The target was a PBP domain-containing protein from Geomonas.

Target sequence: MFHPKRFCITGTKILLLLCLIAWGQSSAHAAGFIVIANKSVIESTLTRAELQGIYLGEKVKWGNRKHIKIAVLEEERTLKEFLQVMLGKTPSQFDQHWVRMVTTGKASLPPAFPDSQQMIDFVAKTPNAIGFVAGGQTGDSVKTIAIK

Starting minibinder: MNKNLSRKERREAFEEFLVEYVLFANGNAEAVEEGDEEAFEWARREVKKLSRREFRLLYRAFEILYLQ

Predicted complex (target, then binder):
């Protein structure tokens, strides 16, 4: 009974090459988050510096001079990645910044939402709002902001 | 500084802080001076909608402003 090995050897070599093709092609989700805005927001693209200025309360108006309404996602993995990638901050550093904004009377805390669907619902109904969601889906009720 | 407050008094002060914060955050800080009871009732309902994170951060702000 000397031919059962022919199934293992042939299948293994060919399948390994196919597996490399399959798992290497899903890089379309390189970012774990998507920046979204209300459709009333005239910007469709922001620099990383502009987005950082928005989320630190340093940039307070859109190009049409409307007040920016910031929203924060509380989903821990996505929030941590967004803060690190876009602001270079930990969640603790971000929280300390906003506590200081409150104690100095400069701003109120941005509203926070526990999941991407509640974030989408808020952004869709709130003129001049900006937020972010877990990568994958945004829906047609909001616009996506490209970060350059 | 209010470092001699009982636990109950601290809780009540924080609840008052939260109501005034919500009025401020929604552009109605004048309701505090005017004694607008309808605005206070609205703000008490809005306080219940604050996230756990928002409560934590606002308590830290409260501590800085009133307990330190």
């Amino acid at each position: 009974m000397f031919h059962p090995k022919r199934f293992c050897i042939t299948g293994t070599k060919i399948l390994l090459l196919l597996c490399l093709i399959a798992w290497g092609q899903s890089s379309a989700h390189a970012a774990g988050f998507i920046v979204i805005a209300n459709k009333s927001v005239i910007e469709s693209t922001l620099t990383r510096a502009e987005l950082q200025g928005i989320y630190l309360g340093e940039k307070v108006k859109w190009g049409n001079r409307k007040h920016i309404k910031i929203a924060v996602l509380e989903e821990e993995r996505t929030l941590k990645e967004f803060l690190q990638v876009m602001l270079g901050k930990t969640p603790s550093q971000f929280d300390q910044h906003w506590v200081r904004m409150v104690t100095t009377g400069k701003a109120s805390l941005p509203p926070a939402f526990p999941d991407s669907q509640q974030m989408i619902d808020f952004v869709a109904k709130t003129p001049n709002a900006i937020g972010f969601v877990a990568g994958g889906q945004t829906g047609d009720s909001v616009k996506t902001i490209a970060i350059k | 500084m209010n470092k001699n407050l009982s636990r109950k008094e601290r809780r009540e002060a924080f609840e008052e802080f939260l109501v005034e914060y919500v009025l401020f955050a929604n552009g109605n800080a004048e309701a505090v001076e005017e004694g607008d009871e309808e605005a206070f009732e609205w703000a008490r309902r809005e306080v219940k909608k604050l996230s756990r994170r928002e409560f934590r951060l606002l308590y830290r702000a409260f501590e800085i402003l009133y307990l330190q």

All structures and changes in binding described here were predicted by computation, not measured.

Round 1 made A25I/R60I in the binder. A25, in helix 1, grazed the target's S108, and R60, in helix 4, rested against its V99. It would seem that the pair left predicted affinity lower, so the starting design remained the parent. I25 packed against S108 and I60 against V99, but the binder shifted. Its R53 gained a backbone hydrogen bond to the target's E74, while its Y21 lost contact with V102, perhaps the greater cost.

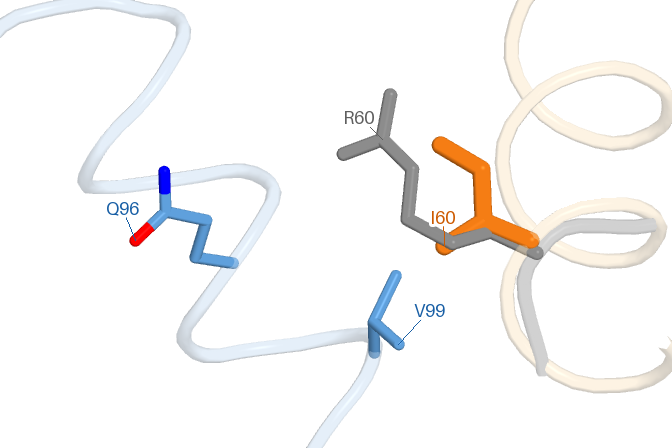
R60I beside target Q96 and V99, with the old side chain gray, the new one orange and target residues blue. Each close-up shows one of several predicted models, with close polar atoms joined by dashes; the discussion ignores those that don't recur across predictions.

Round 2 tried Y21A/E54D. The binder's Y21, in helix 1, lay against the target's V102 and S108 and hydrogen-bonded to the L109 backbone, while E54, in helix 4, touched L109. What the mutations did to predicted binding was weaken it severely. No reliable pose emerged. Removing the ring and shortening the acid may have left the loop around L109 poorly supported.

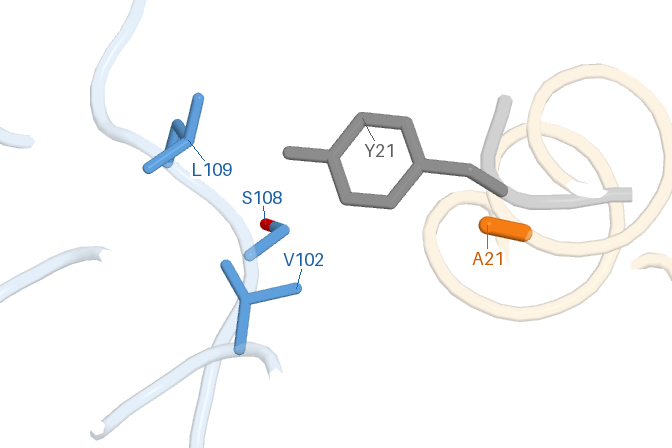
Y21A laid onto the parent's pose, with target V102, S108 and L109.

Round 3 introduced S51R/R60Y. The binder's loop residue S51 hydrogen-bonded to the target's E74, and R60 contacted V99. In the model, the variant engaged the target about as strongly as the parent did, and it was not kept. R51 formed a salt bridge with E74 and reached P114, and Y60 still met V99, but the binder's E54 lost L109. Gains and losses may have cancelled.

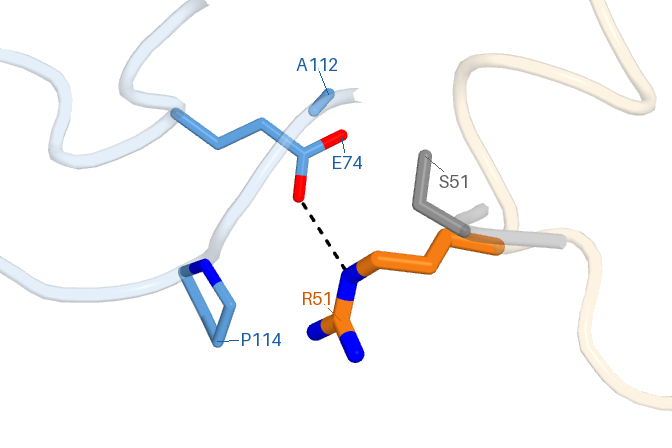
S51R with target E74, A112 and P114.

Round 4 combined A25L/L65I. A25 skimmed the target's S108, and L65, late in helix 4, packed against T103. Judged against the parent, the pair conferred greatly diminished predicted binding. L25 still only brushed S108 and I65 still met T103, so the contacts did not explain the drop.

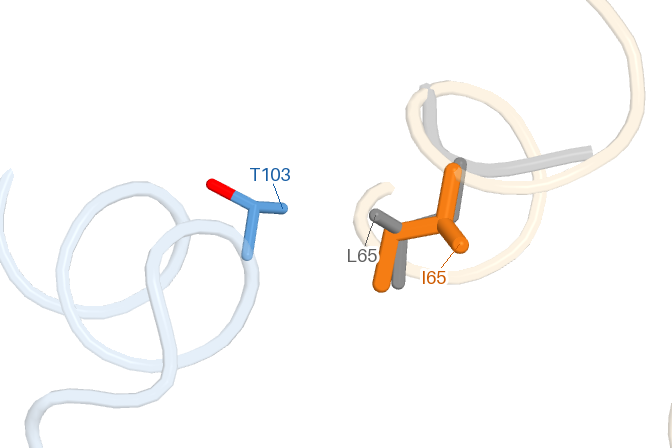
L65I beside target T103.

Round 5 tested Y21F/S51K, replacing the binder residues that hydrogen-bonded to the target's L109 backbone and to E74. With these mutations, predicted affinity fell sharply. The model could not place the binder with confidence. Phenylalanine keeps the ring but lacks tyrosine's hydroxyl, so a polar group may have mattered at position 21, though the long lysine could also have been responsible.

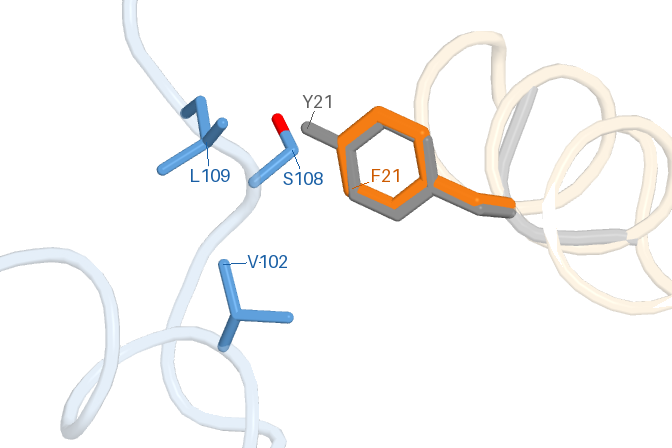
Y21F laid onto the parent's pose, with target V102, S108 and L109.

Round 6 made Y21H/E54N, at two positions that contacted the target's L109. In terms of predicted binding, the pair put the binder roughly on par with the parent, which was retained. H21 kept V102 and S108 but lost the hydrogen bond to L109. N54 stayed against L109 and added a hydrogen bond to the P110 backbone, so one bond plausibly compensated for the other.

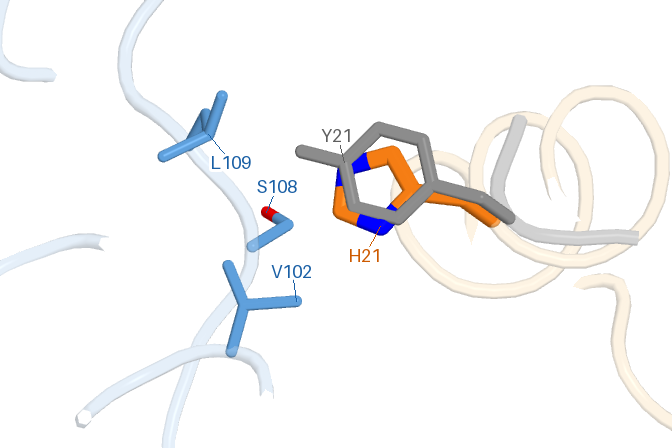
Y21H with target V102, S108 and L109.

Round 7 brought F24Y/L58F. F24, in helix 1, lightly touched the target's G105, A107 and S108, and L58, in helix 4, sat against L109. It would seem that the pair left predicted affinity far lower. There was no dependable pose to inspect. A rigid ring at 58 may have fitted poorly beside L109, but its effect could not be separated from that of the new hydroxyl at 24.

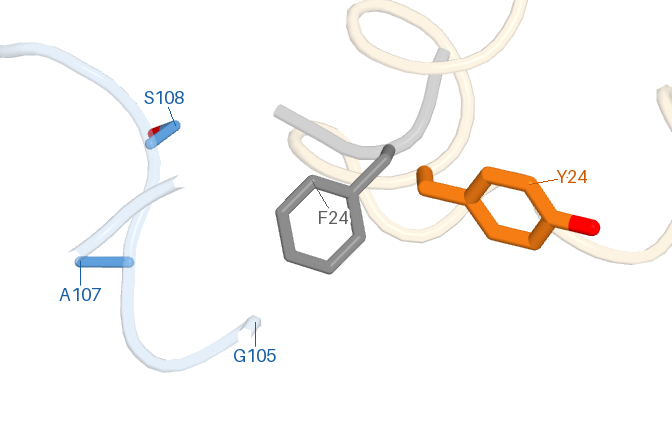
F24Y laid onto the parent's pose, with target G105, A107 and S108.

Round 8 paired Y21I/R53H. Y21 held the target's V102, S108 and L109, while R53, in helix 4, lay along E74 and formed a salt bridge with D95. The effect on predicted binding was to weaken it greatly. The binder's placement became uncertain. Isoleucine has no side-chain hydrogen-bond donor, and histidine is shorter than arginine and mostly neutral, so both anchors may have loosened.

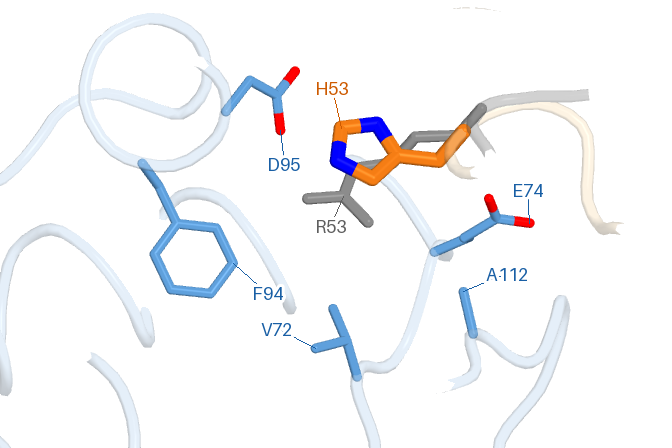
R53H laid onto the parent's pose, with target V72, E74, F94, D95 and A112.

Round 9 tried E54G/L58F, changing residues a helical turn apart that both packed against the target's L109. The variant was predicted to engage the target much less strongly than the parent did. Again no trustworthy pose was found. Glycine removes a side chain and tends to destabilize helices, while a second poor result with L58F added to the suspicion against that mutation.

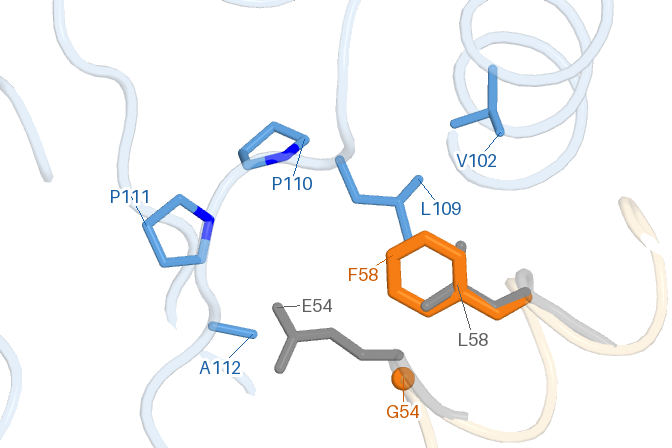
E54G/L58F laid onto the parent's pose, with target V102, L109, P110, P111 and A112.

Round 10 introduced R60T/L65Y, where the binder met the target's helical residues V99 and T103, respectively. Judged against the parent, the pair conferred diminished binding in the model. T60 kept V99, but Y65 only grazed T103, suggesting that the flat ring fitted there less well than leucine.

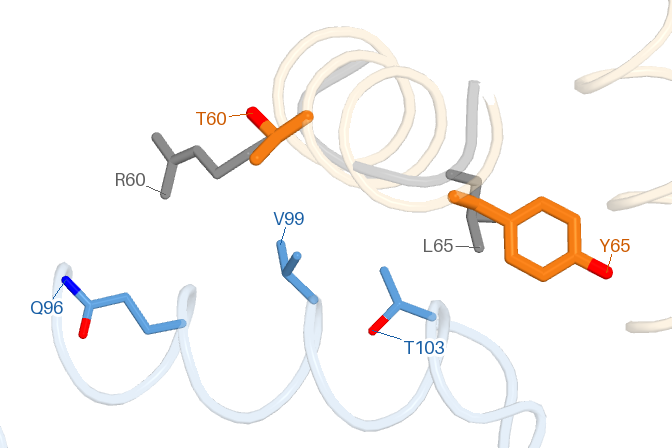
R60T/L65Y with target Q96, V99 and T103.

Round 11 tested E30P/E54Q. E30, in helix 2, had no lasting contact with the target, and E54 touched L109. With these mutations, predicted affinity rose, and the variant became the parent. P30 stayed out of the interface, while Q54 kept L109, reached A112 and hydrogen-bonded to the P110 backbone. An amide can donate a hydrogen to a backbone carbonyl, as a charged glutamate cannot, which likely explained the bond seen with both N54 and Q54. An indirect contribution from P30 remained possible.

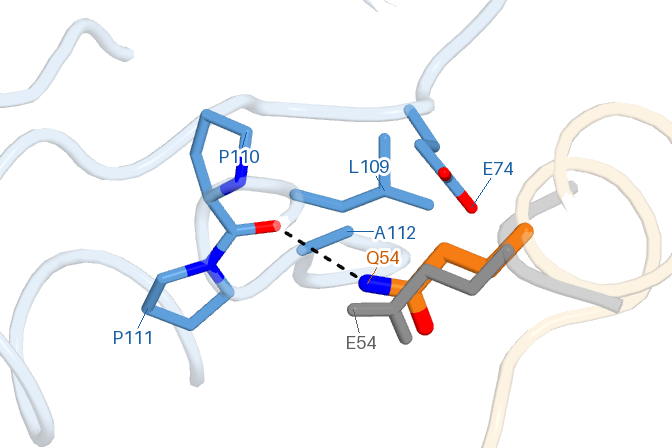
E54Q with target E74, L109, P110, P111 and A112.

Round 12 made S51P/R53A. In the new parent, S51 hydrogen-bonded to the target's E74, and R53 formed salt bridges with both E74 and D95. In terms of predicted binding, the pair made the binder far inferior to the parent. The model settled on no convincing pose. Neither new side chain can hydrogen-bond, so the target's acidic patch was probably left without partners.

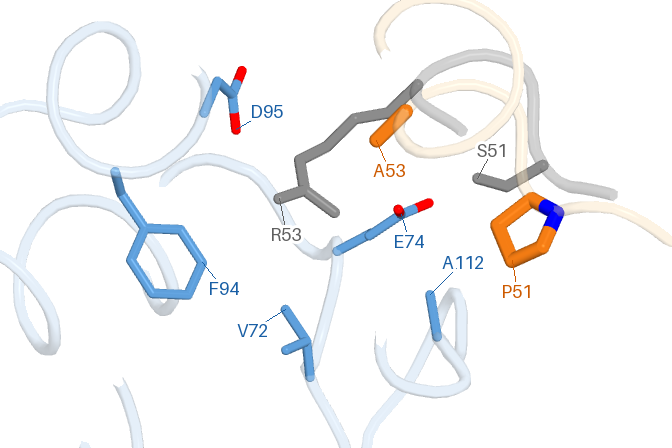
S51P/R53A laid onto the parent's pose, with target V72, E74, F94, D95 and A112.

Round 13 combined L18K/Q54E. The binder's L18, in helix 1, made no consistent target contact, whereas Q54 touched L109 and A112 and bonded to the P110 backbone. It would seem that the pair left predicted affinity much lower. E54 kept only L109, supporting the value of the amide. K18 did not engage the target, although a charge replacing leucine might have disturbed the binder's own packing.

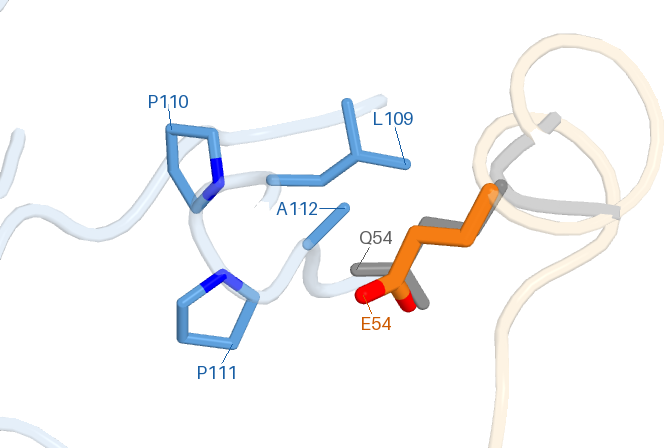
Q54E with the parent laid onto the variant's pose, showing target L109, P110, P111 and A112.

Round 14 tried R53W/F55R. R53 paired with the target's E74 and D95, while F55, also in helix 4, had no stable target contact. What the mutations did to predicted binding was strengthen it, and both were carried forward. R55 stayed clear of the target. W53 packed against V72, E74, F94, W98, L109, P110 and A112, with hydrogen bonds to D95 and, through the backbone, E74. The indole probably suited this largely hydrophobic pocket because it buries a broad surface while still offering a donor to D95.

The pose also shifted. The binder's S51 met A112 as Q54 let go of it, R52 gained a backbone hydrogen bond to E74, and R60 formed a salt bridge with D95.

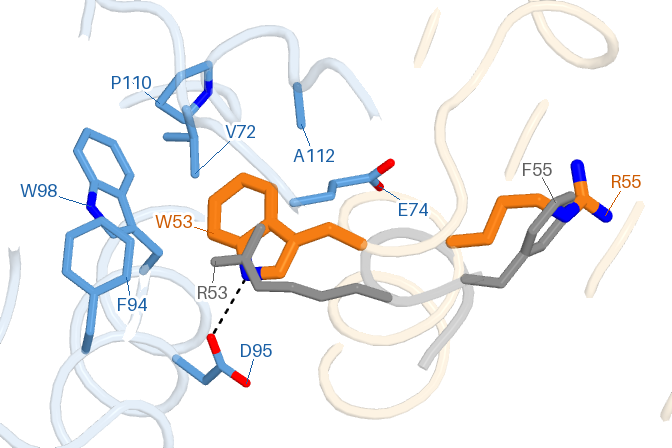
R53W/F55R with target V72, E74, F94, D95, W98, P110 and A112.

Round 15 introduced F24W/F40I. In this parent, neither F24 nor F40, in helix 3, touched the target steadily. The variant was predicted to engage the target more strongly than the parent did, and it became the new parent. W24 lay against the target's G105, A107 and S108, while I40 remained outside the interface. The larger ring likely bridged the gap to this loop of small residues, though I40 may have helped through the fold.

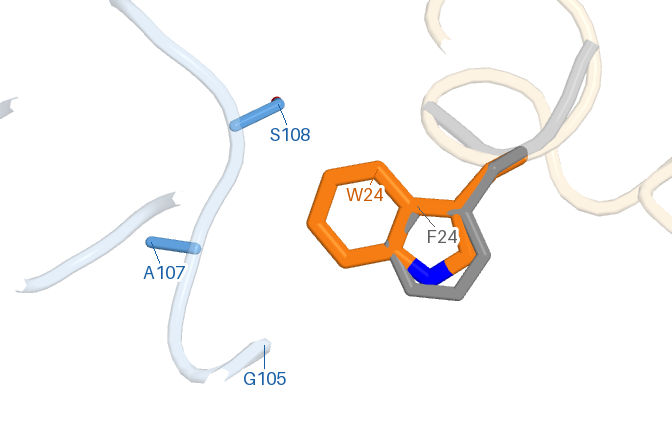
F24W with target G105, A107 and S108.

Round 16 tested Y21H/L57E. Y21 retained its contacts with the target's V102, S108 and L109, and L57, in helix 4, packed against D95, V99 and L109. Judged against the parent, the pair conferred greatly diminished predicted binding. H21 lost the hydrogen bond to L109, and E57 lost its packing there and placed a negative charge near D95. The binder's L58 and A61 gained contact with V102, but R52 lost its bond to E74 and W53 slipped off V72. Since Y21H had been tolerated alongside E54N, charge repulsion was the likelier main cause.

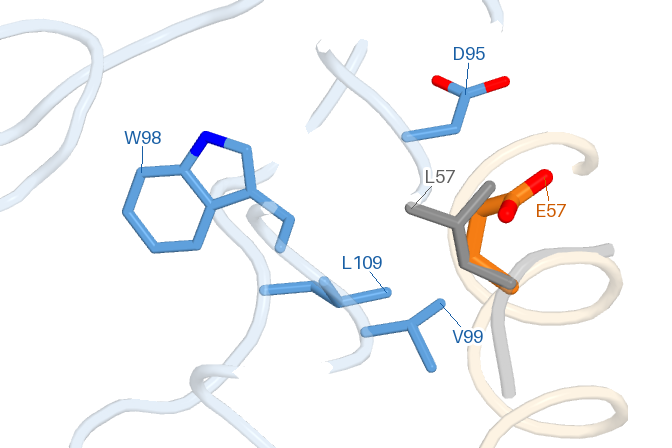
L57E with target D95, W98, V99 and L109.

The best design came from round 15 and carried F24W/E30P/F40I/R53W/E54Q/F55R. It had a confidently modelled interface and was predicted to bind far better than the starting design.

Its sequence: MNKNLSRKERREAFEEFLVEYVLWANGNAPAVEEGDEEAIEWARREVKKLSRWQRRLLYRAFEILYLQ

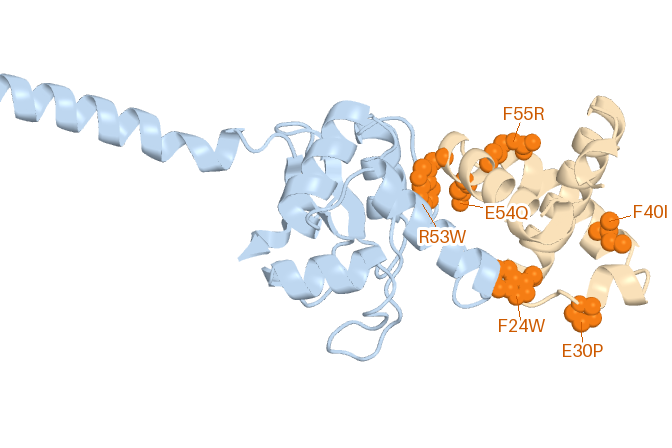
The final complex, with the target pale blue, the binder pale orange and side chains that differ from the start as orange spheres.

For this target, the predictions favored tryptophan at binder position 53, filling the pocket around the target's V72, F94 and W98, and another at 24, covering G105, A107 and S108. They favored hydrogen bonds to the target's loop backbone, from tyrosine at 21 to L109 and glutamine at 54 to P110. The target's acids were met by the binder's S51 and the backbone of residues 52 and 53 at E74, and by W53 and R56 at D95. Along helix 4, the binder's L57, L58, R60, I64 and L65 supplied nonpolar packing over the target's V99, T103 and L109.

The predictions disfavored acids at binder positions 54 and 57, side chains unable to hydrogen-bond at 21, small residues at 53, phenylalanine at 58 and the replacements tried for leucine at 65. Every mutation was tested with a partner, so each of these preferences remained an inference.